# Reading the Fructokinase Interface, One Change at a Time

The target is Fructokinase; the chain used here may be one domain of it: MNTPEITEALDALRARMVPGRRTILGIAGAPGSGKSTFAAWIRQQFEPGLAVVVPMDGFHLGNAIIDGTPLRQRKGAIDTFDAGGYLSLLRRLVRRDEPVVYAPEFRRAIDEPVAASIAIPADVPLVITEGNYLLVDQEPWKEVRAQLDEVWFVDTPQALRLSRLVERHMSFGMDWAAAVAWANGPDEANAVLIQATRPAADRIIPWD

The starting binder is a 70-residue minibinder: SELKEELLKQIDAFKEFVELFSRYAFGDVIKEIEKGSSLEEVIRVVERFLRQLERHAKLFEKQLEKFKEQ

Predicted complex (target, then binder):
Amino acid sequence: MNTPEITEALDALRARMVPGRRTILGIAGAPGSGKSTFAAWIRQQFEPGLAVVVPMDGFHLGNAIIDGTPLRQRKGAIDTFDAGGYLSLLRRLVRRDEPVVYAPEFRRAIDEPVAASIAIPADVPLVITEGNYLLVDQEPWKEVRAQLDEVWFVDTPQALRLSRLVERHMSFGMDWAAAVAWANGPDEANAVLIQATRPAADRIIPWD
Amino acid sequence: SELKEELLKQIDAFKEFVELFSRYAFGDVIKEIEKGSSLEEVIRVVERFLRQLERHAKLFEKQLEKFKEQ
């Protein structure tokens, strides 16, 4: 669990954190890489009140927007997120001039984003945001990246990632064939795009 | 006949999983060799892939049992 790469990354993160300035750390990775678990693990390395996790997943377009369109069959792809809304949230987190900023959270049980579900008080010095597309070299994702102090890319063996995806889709109610079709189709298309952004990361984090 | 078509869908999904999984597993093994890992470390990577494949074969078997219950 505590590999030299992870230990070194945490030490460097702590050393970069300046009293009075907020640090915003990005965690990128392909679907099934474990970036959410890793982000939660990082948060747990800090005392309560010192870090908060803000997932990009809360910025999925709502089903009212994508239902009945080709986007429904590609939910999770780069164009199924409100990237402009995410950018606006990140800018508010950097400005830190509101007592509390509220972020949306994606709720898998209802397959929808829910507004104002994560509280981010102004006095929290570390914000950890995780998402697939933080390193994509096109607007508005370039401006998203500009709001982040560092972005770490979670690097997972590809076979393990595929295995995890199928099992995760089944845990949310898909049968085997549907889970495989989604993992091999939309998830894989997204993974190819996301993996291509790996060289732009500030750190590569091996994560199992 | 609807059941047989659904069964063929499940078998095809298993075929597609094994094809992509095996390609990725082979690629992961090659990357392990290229970074200079010991034979023992490479074998452990292969053994992990076998366990993962076995787990998914069991998931597929559970789907087949549901067809027997129809």

Every structure and outcome below is computed by a prediction model, not measured, and real binding may differ.

## 1. Positions 10 and 49

Suppose the starting design, the first current lead, acquires Q to K at position 10 (helix 1) and F to L at position 49 (helix 2). Which way would binding move?

Probably nowhere; it is predicted to stay flat, and the lead stands. Residue 10 only grazes the target's D175, W176 and A177, before and after. F49 rests against the target's A159, while L49 makes slighter contact. Both positions seem to sit at the edge of the interface, where side chains matter less.

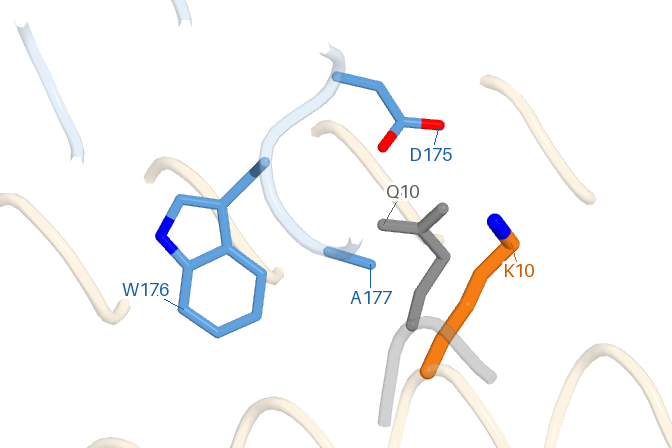
Close-up of Q to K at position 10, with the old side chain in gray, the new one in orange and the target's D175, W176 and A177 in blue. Here and below, any dashes link polar atoms that lie close in one sampled model; the description keeps to bonds found in a majority of the models.

## 2. Positions 20, 24 and 55

Take L to H at position 20 and Y to T at position 24, both on helix 1, plus R to V at position 55 on helix 2. Is this design a weaker or stronger partner for the target?

Much weaker, the model predicts, so the lead stays. L20 had lain against the target's L162, N184 and E188; Y24 had covered Q158 and A159 and hydrogen-bonded to E188; R55 had formed a salt bridge with E167. H20 and T24 find no steady contact, V55 only brushes S163, and the binder shifts on the target. Losing three anchors at once plausibly explains the drop, but their shares can't be separated.

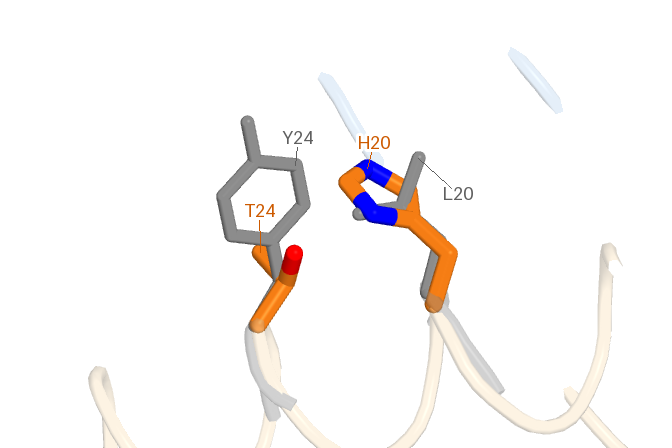
Close-up of Y to T at position 24 and L to H at position 20, with the old binder laid onto the new pose and no target residue close enough to be drawn.

## 3. Position 20

Now L to N at position 20 is the only change. Does the binder attach to the target better than before?

No, it is predicted to attach far less well, and the lead is kept. L20 nestles against the target's L162, N184 and E188. N20 keeps only a hydrogen bond to N184, and F21 loses its contact with L162. The likely reason is that a small polar side chain can't replace leucine's nonpolar contact.

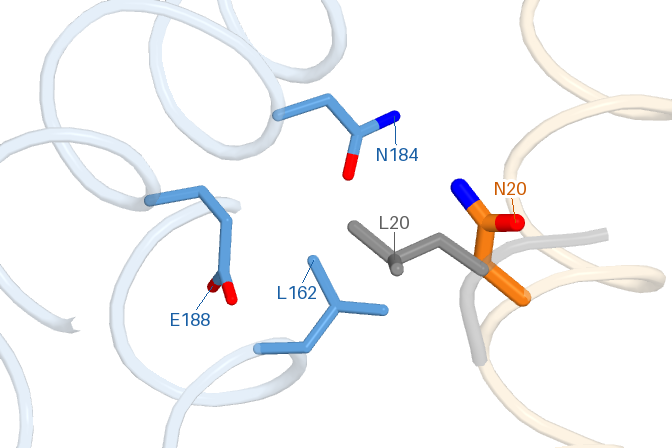
Close-up of L to N at position 20, with the target's L162, N184 and E188.

## 4. Positions 9, 16 and 49

What verdict would you give K to R at position 9 and E to K at position 16, both on helix 1, with F to H at position 49 on helix 2?

Favourable; predicted binding goes up, and all three changes carry forward in a new current lead. The contacts hardly explain it. R9 lightly touches the target's D175, A177 and A178, where K9 touched only A177. Residue 16 keeps its backbone hydrogen bond to N184, and H49 meets A159 more loosely than F49 did. The gain belongs to the set, not to any one change.

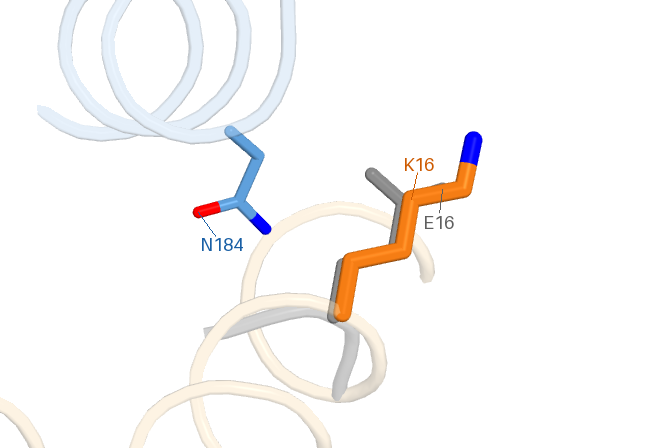
Close-up of E to K at position 16, with the target's N184.

## 5. Position 48

Is there any binding benefit from R to Y at position 48, on helix 2?

None; it's a predicted liability, and the lead remains. R48 lies lightly near the target's P157, L160 and D208. Y48 settles against L160, but Q52 loses its own contact there, and H56 loses a hydrogen bond to E167. Giving up a positive charge near the negative D208 may also count against tyrosine.

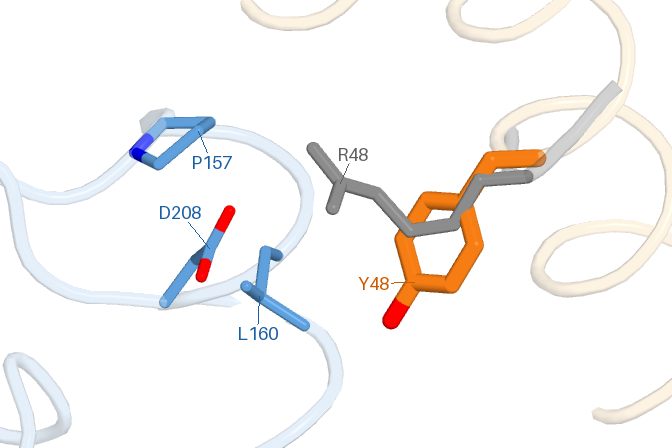
Close-up of R to Y at position 48, with the target's P157, L160 and D208.

## 6. Positions 28 and 56

With D to L at position 28 (helix 1) and H to Y at position 56 (helix 2), does the binder hold the target more tightly than the current lead?

No; predicted binding is far weaker, and neither change is kept. D28 hydrogen-bonds to the target's backbone at Q158 and A159. H56 hydrogen-bonds to S163, E167 and W176 and lies against S163 and V166. The model can't place the new design reliably, so its contacts can't be read. Leucine cannot make D28's side-chain hydrogen bonds, which may contribute, but the two changes aren't separated.

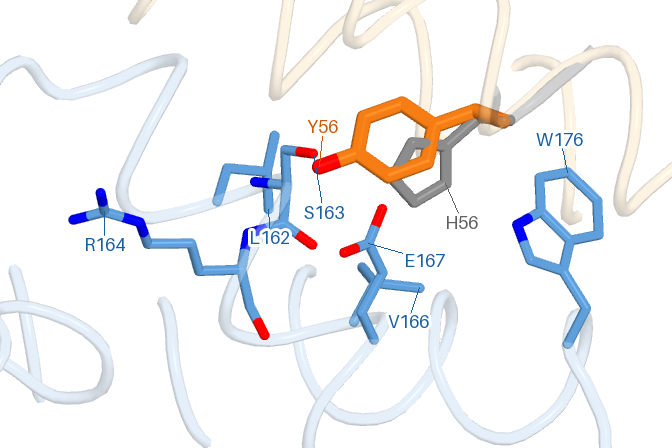
Close-up of H to Y at position 56, laid onto the earlier design's pose, with the target's L162, S163, R164, V166, E167 and W176.

## 7. Position 52

Suppose the current lead acquires Q to L at position 52, on helix 2. Which direction would binding move?

Upward, the model predicts, and L52 joins the current lead. Both side chains touch the target's L160 and S163, and the design gains even though H56 loses its hydrogen bond to E167. Leucine probably suits the nonpolar L160 better than glutamine, whose polar end finds no hydrogen bond here.

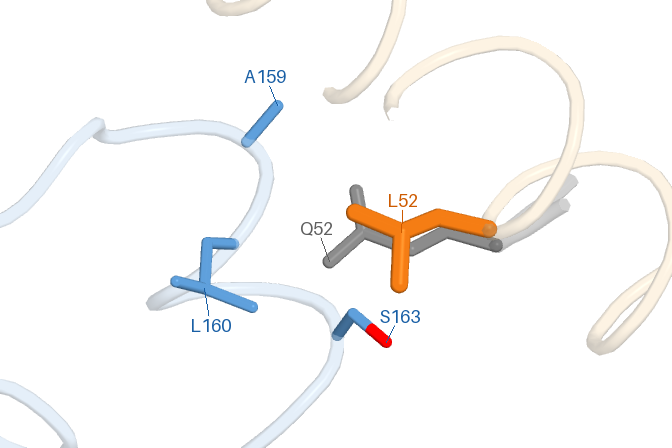
Close-up of Q to L at position 52, with the target's A159, L160 and S163.

## 8. Positions 20 and 24

Position 20 goes from L to E and position 24 from Y to M, both on helix 1. Is the result a stronger or weaker partner?

Weaker, by prediction, so the lead holds. E20 still touches the target's L162 and N184 but brings a negative charge near the negative E188. M24 keeps Y24's contacts with Q158, A159 and L162, without the contact or hydrogen bond to E188. Repulsion at E188 is a plausible cause, though this pair can't prove it.

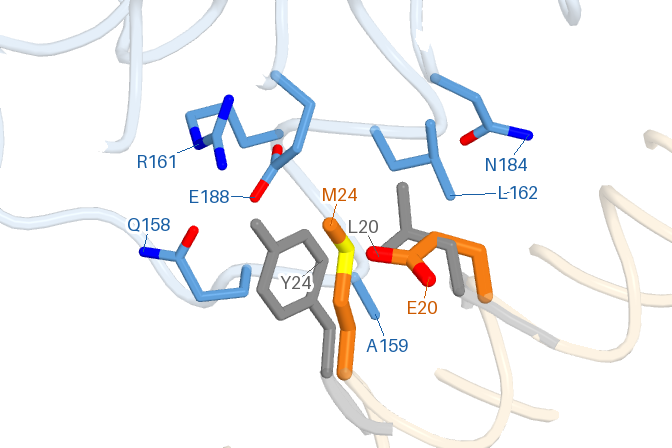
Close-up of Y to M at position 24 and L to E at position 20, with the target's Q158, A159, R161, L162, N184 and E188.

## 9. Position 24

Try Y to R at position 24 alone. Would the binder attach to the target better than before?

No, far less well, according to the prediction, and Y24 stays. R24 reaches the target's Q158, A159 and L162 and even forms a salt bridge with E188. But it also sits near R161, another positive charge, and that repulsion may outweigh the attraction. Elsewhere, R9 loses a salt bridge with D175.

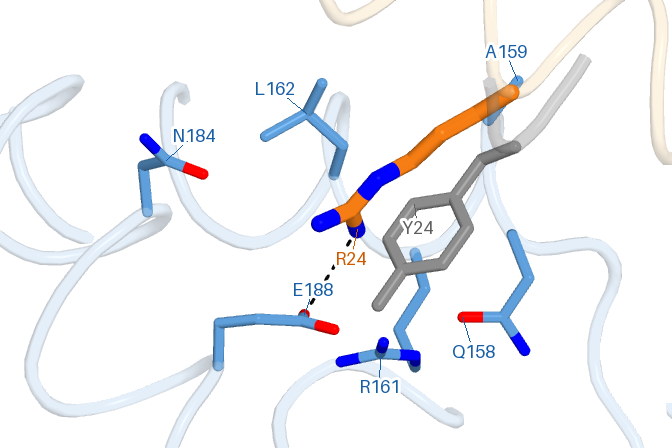
Close-up of Y to R at position 24, with the target's Q158, A159, R161, L162, N184 and E188.

## 10. Positions 13 and 21

What verdict suits A to N at position 13 with F to E at position 21, both on helix 1?

Unfavourable; predicted binding falls sharply, and the lead is unchanged. A13 fits against the target's A177 and V180; N13 loses both, gaining only a backbone hydrogen bond to N184. E21 still touches A159 and L162, as F21 does. Polar or charged groups probably suit these nonpolar neighbours poorly, but the blame can't be divided.

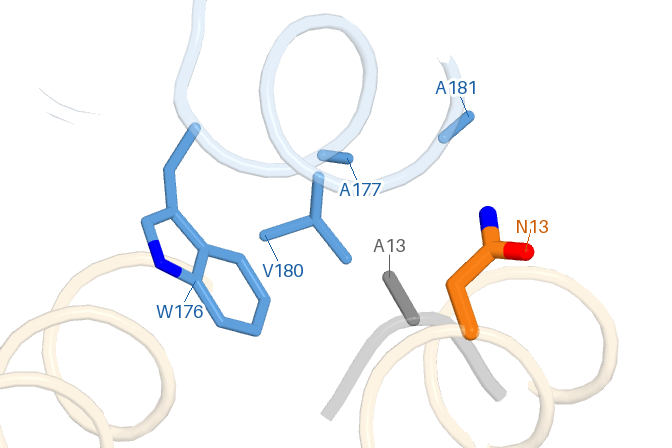
Close-up of A to N at position 13, with the target's W176, A177, V180 and A181.

## 11. Positions 21, 52 and 60

Is there any benefit from F to Y at position 21 on helix 1, together with L to E at position 52 and F to M at position 60 on helix 2?

None; the model predicts a large loss, and the lead stays. Y21 keeps F21's contacts with the target's A159 and L162, and M60 keeps F60's with W176. E52 gives up L160 for a hydrogen bond to S163 and lies near the negative E167. That repulsion is a reasonable suspect, though D28 also loses its hydrogen bonds to the target's backbone.

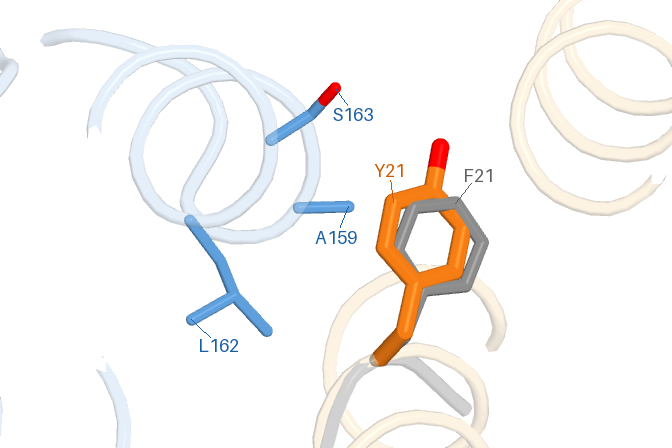
Close-up of F to Y at position 21, with the target's A159, L162 and S163.

## 12. Positions 14 and 60

Position 14 on helix 1 goes from F to Y, and position 60 on helix 2 from F to M. Does this design bind more tightly than the current lead?

No; predicted binding is essentially unchanged, and the lead keeps both phenylalanines. Old and new side chains alike lie against the target's W176. All are large enough to cover it, which probably explains the tolerance. The result also makes F to M at position 60 an unlikely main cause of the previous loss.

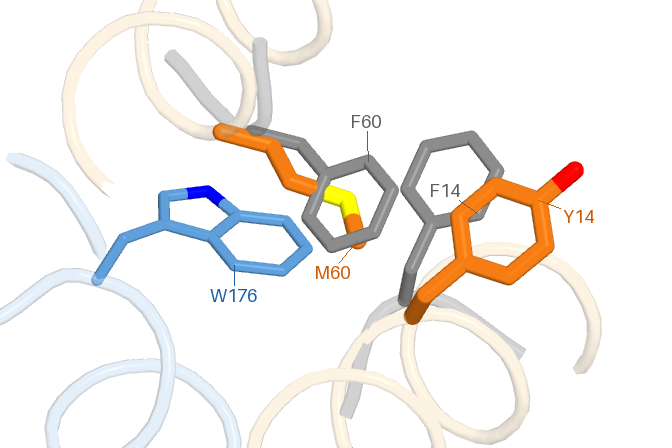
Close-up of F to Y at position 14 and F to M at position 60, with the target's W176.

## 13. Positions 9 and 10

Let the current lead take R to P at position 9 and Q to E at position 10, both on helix 1. Where would binding go?

Probably nowhere, on the model's estimate; neither change is adopted. R9 loses its salt bridge with the target's D175, and E10 touches A177 more lightly than Q10 did. Meanwhile, Q63 on helix 2 gains a hydrogen bond to D175, which may offset the loss.

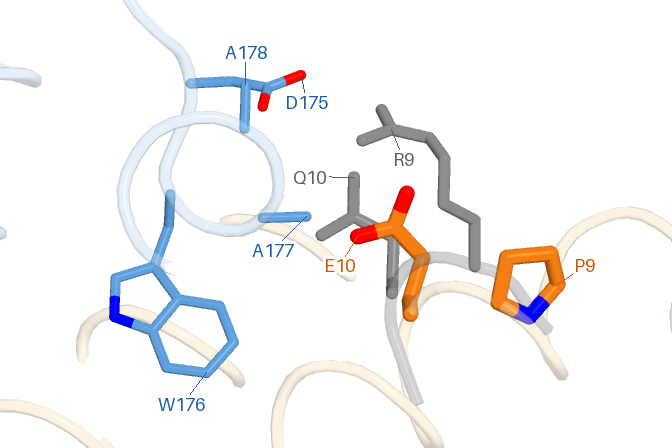
Close-up of Q to E at position 10 and R to P at position 9, with the target's D175, W176, A177 and A178.

## 14. Positions 17 and 25

Is the design with F to L at position 17 and A to Q at position 25, both on helix 1, the stronger or the weaker partner?

Much weaker, it is predicted, and the lead stands. F17 reaches the target's L162, V166, W176 and V180; L17 keeps only L162 and V180. A25 merely skims A159, and Q25 finds no steady contact. The smaller, non-aromatic side chain at 17 is the likelier problem, though the changes aren't tested apart.

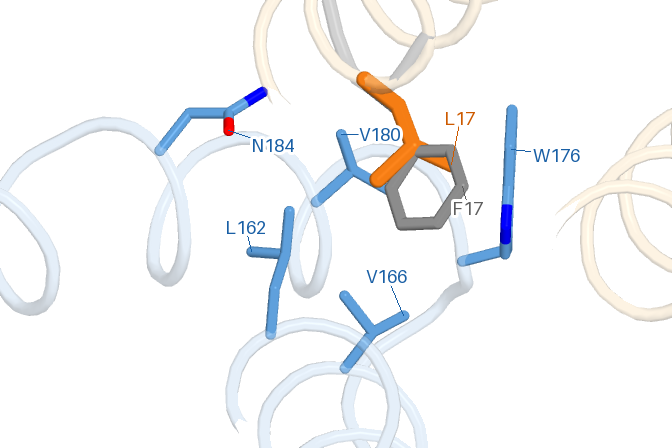
Close-up of F to L at position 17, with the target's L162, V166, W176, V180 and N184.

## 15. Position 24

Position 24 returns, now with Y to L alone. Does the binder attach better than before?

No, about as before, the model predicts, and Y24 stays in the lead. L24 keeps the contacts with the target's Q158, A159 and L162 but loses the hydrogen bond to E188. Nonpolar contact therefore seems to matter more here than that hydrogen bond.

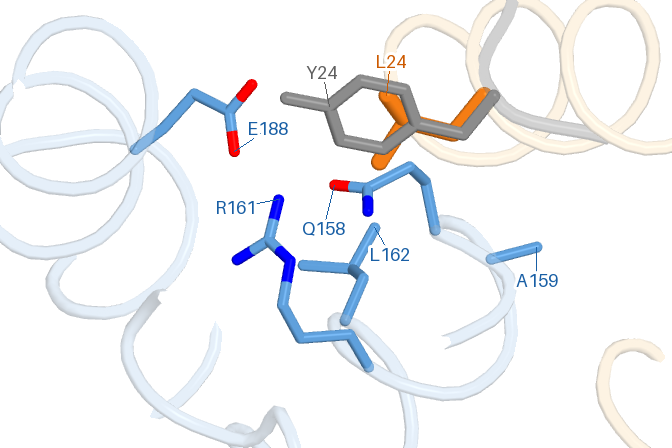
Close-up of Y to L at position 24, with the target's Q158, A159, R161, L162 and E188.

## 16. Positions 10 and 16

What verdict would you give Q to N at position 10 and K to S at position 16, both on helix 1?

Favourable; predicted binding rises, and both changes enter a new current lead. N10 still rests on the target's A177. S16 keeps the backbone hydrogen bond to N184 and adds one from its side chain, a plausible help. Q63 also gains a hydrogen bond to D175, while R9 loses its salt bridge there. The pair shares the credit.

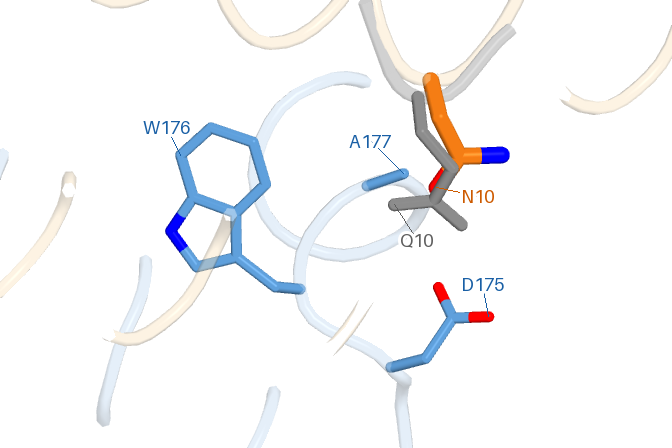
Close-up of Q to N at position 10, with the target's D175, W176 and A177.

## 17. Positions 17, 52 and 56

Is there any benefit from F to M at position 17 on helix 1, with L to Y at position 52 and H to N at position 56 on helix 2?

None; a large loss is predicted, and the lead is retained. M17 keeps only the target's V180, Y52 loses L160, and N56 keeps a hydrogen bond to W176 but not those to S163 and E167. Lost contact across both helices probably explains the fall, with no single change to blame.

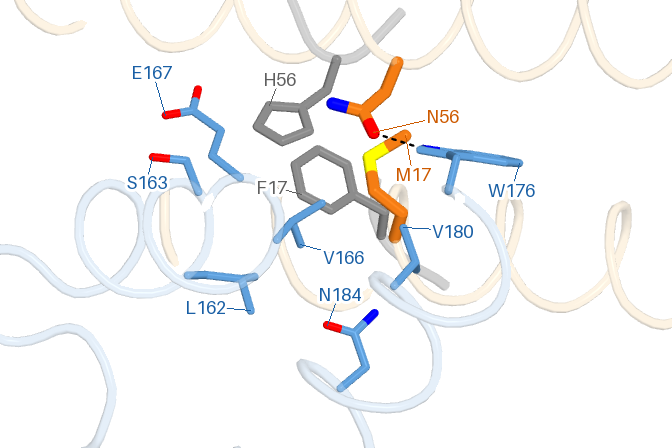
Close-up of H to N at position 56 and F to M at position 17, with the target's L162, S163, V166, E167, W176, V180 and N184.

## The design that remains

The best design carries R9, N10, S16, H49 and L52. It is predicted to bind far better than the start, with a confidently modelled interface: SELKEELLRNIDAFKSFVELFSRYAFGDVIKEIEKGSSLEEVIRVVERHLRLLERHAKLFEKQLEKFKEQ

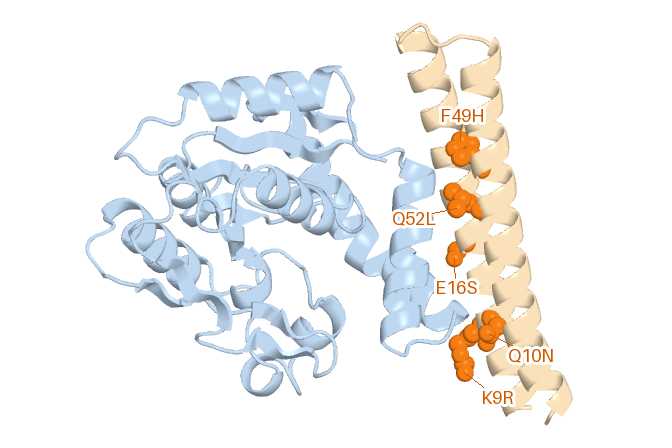
The whole final complex, with the target in pale blue, the binder in pale orange and the side chains that differ from the start as orange spheres.

## What this target wants from a binder

The predictions favor a nonpolar core on helix 1. Position 20 wants leucine: asparagine alone costs a great deal, and glutamate and histidine appear only in losing designs. Position 17 favors phenylalanine, since leucine and methionine lose contacts, though always alongside other changes. Position 24 accepts tyrosine or leucine but not arginine. A13 and F21 fit their nonpolar surroundings, but their replacements are never tested alone.

On helix 2, leucine at 52 beats glutamine. Large side chains at 14 and 60 cover the target's W176, with some freedom of choice. Around this core, polar contacts look worth keeping: R48 near D208, R55 with E167, D28 with the backbone at Q158 and A159, and H56 with S163 and E167. Only R48 is tested alone; the evidence for the others is shared or indirect.

Positions 9, 10 and 49 are more forgiving, and serine at 16 suits N184. Best avoided are negative charges near the target's E167 and E188, positive charge near R161, and small or polar replacements where the core needs nonpolar bulk.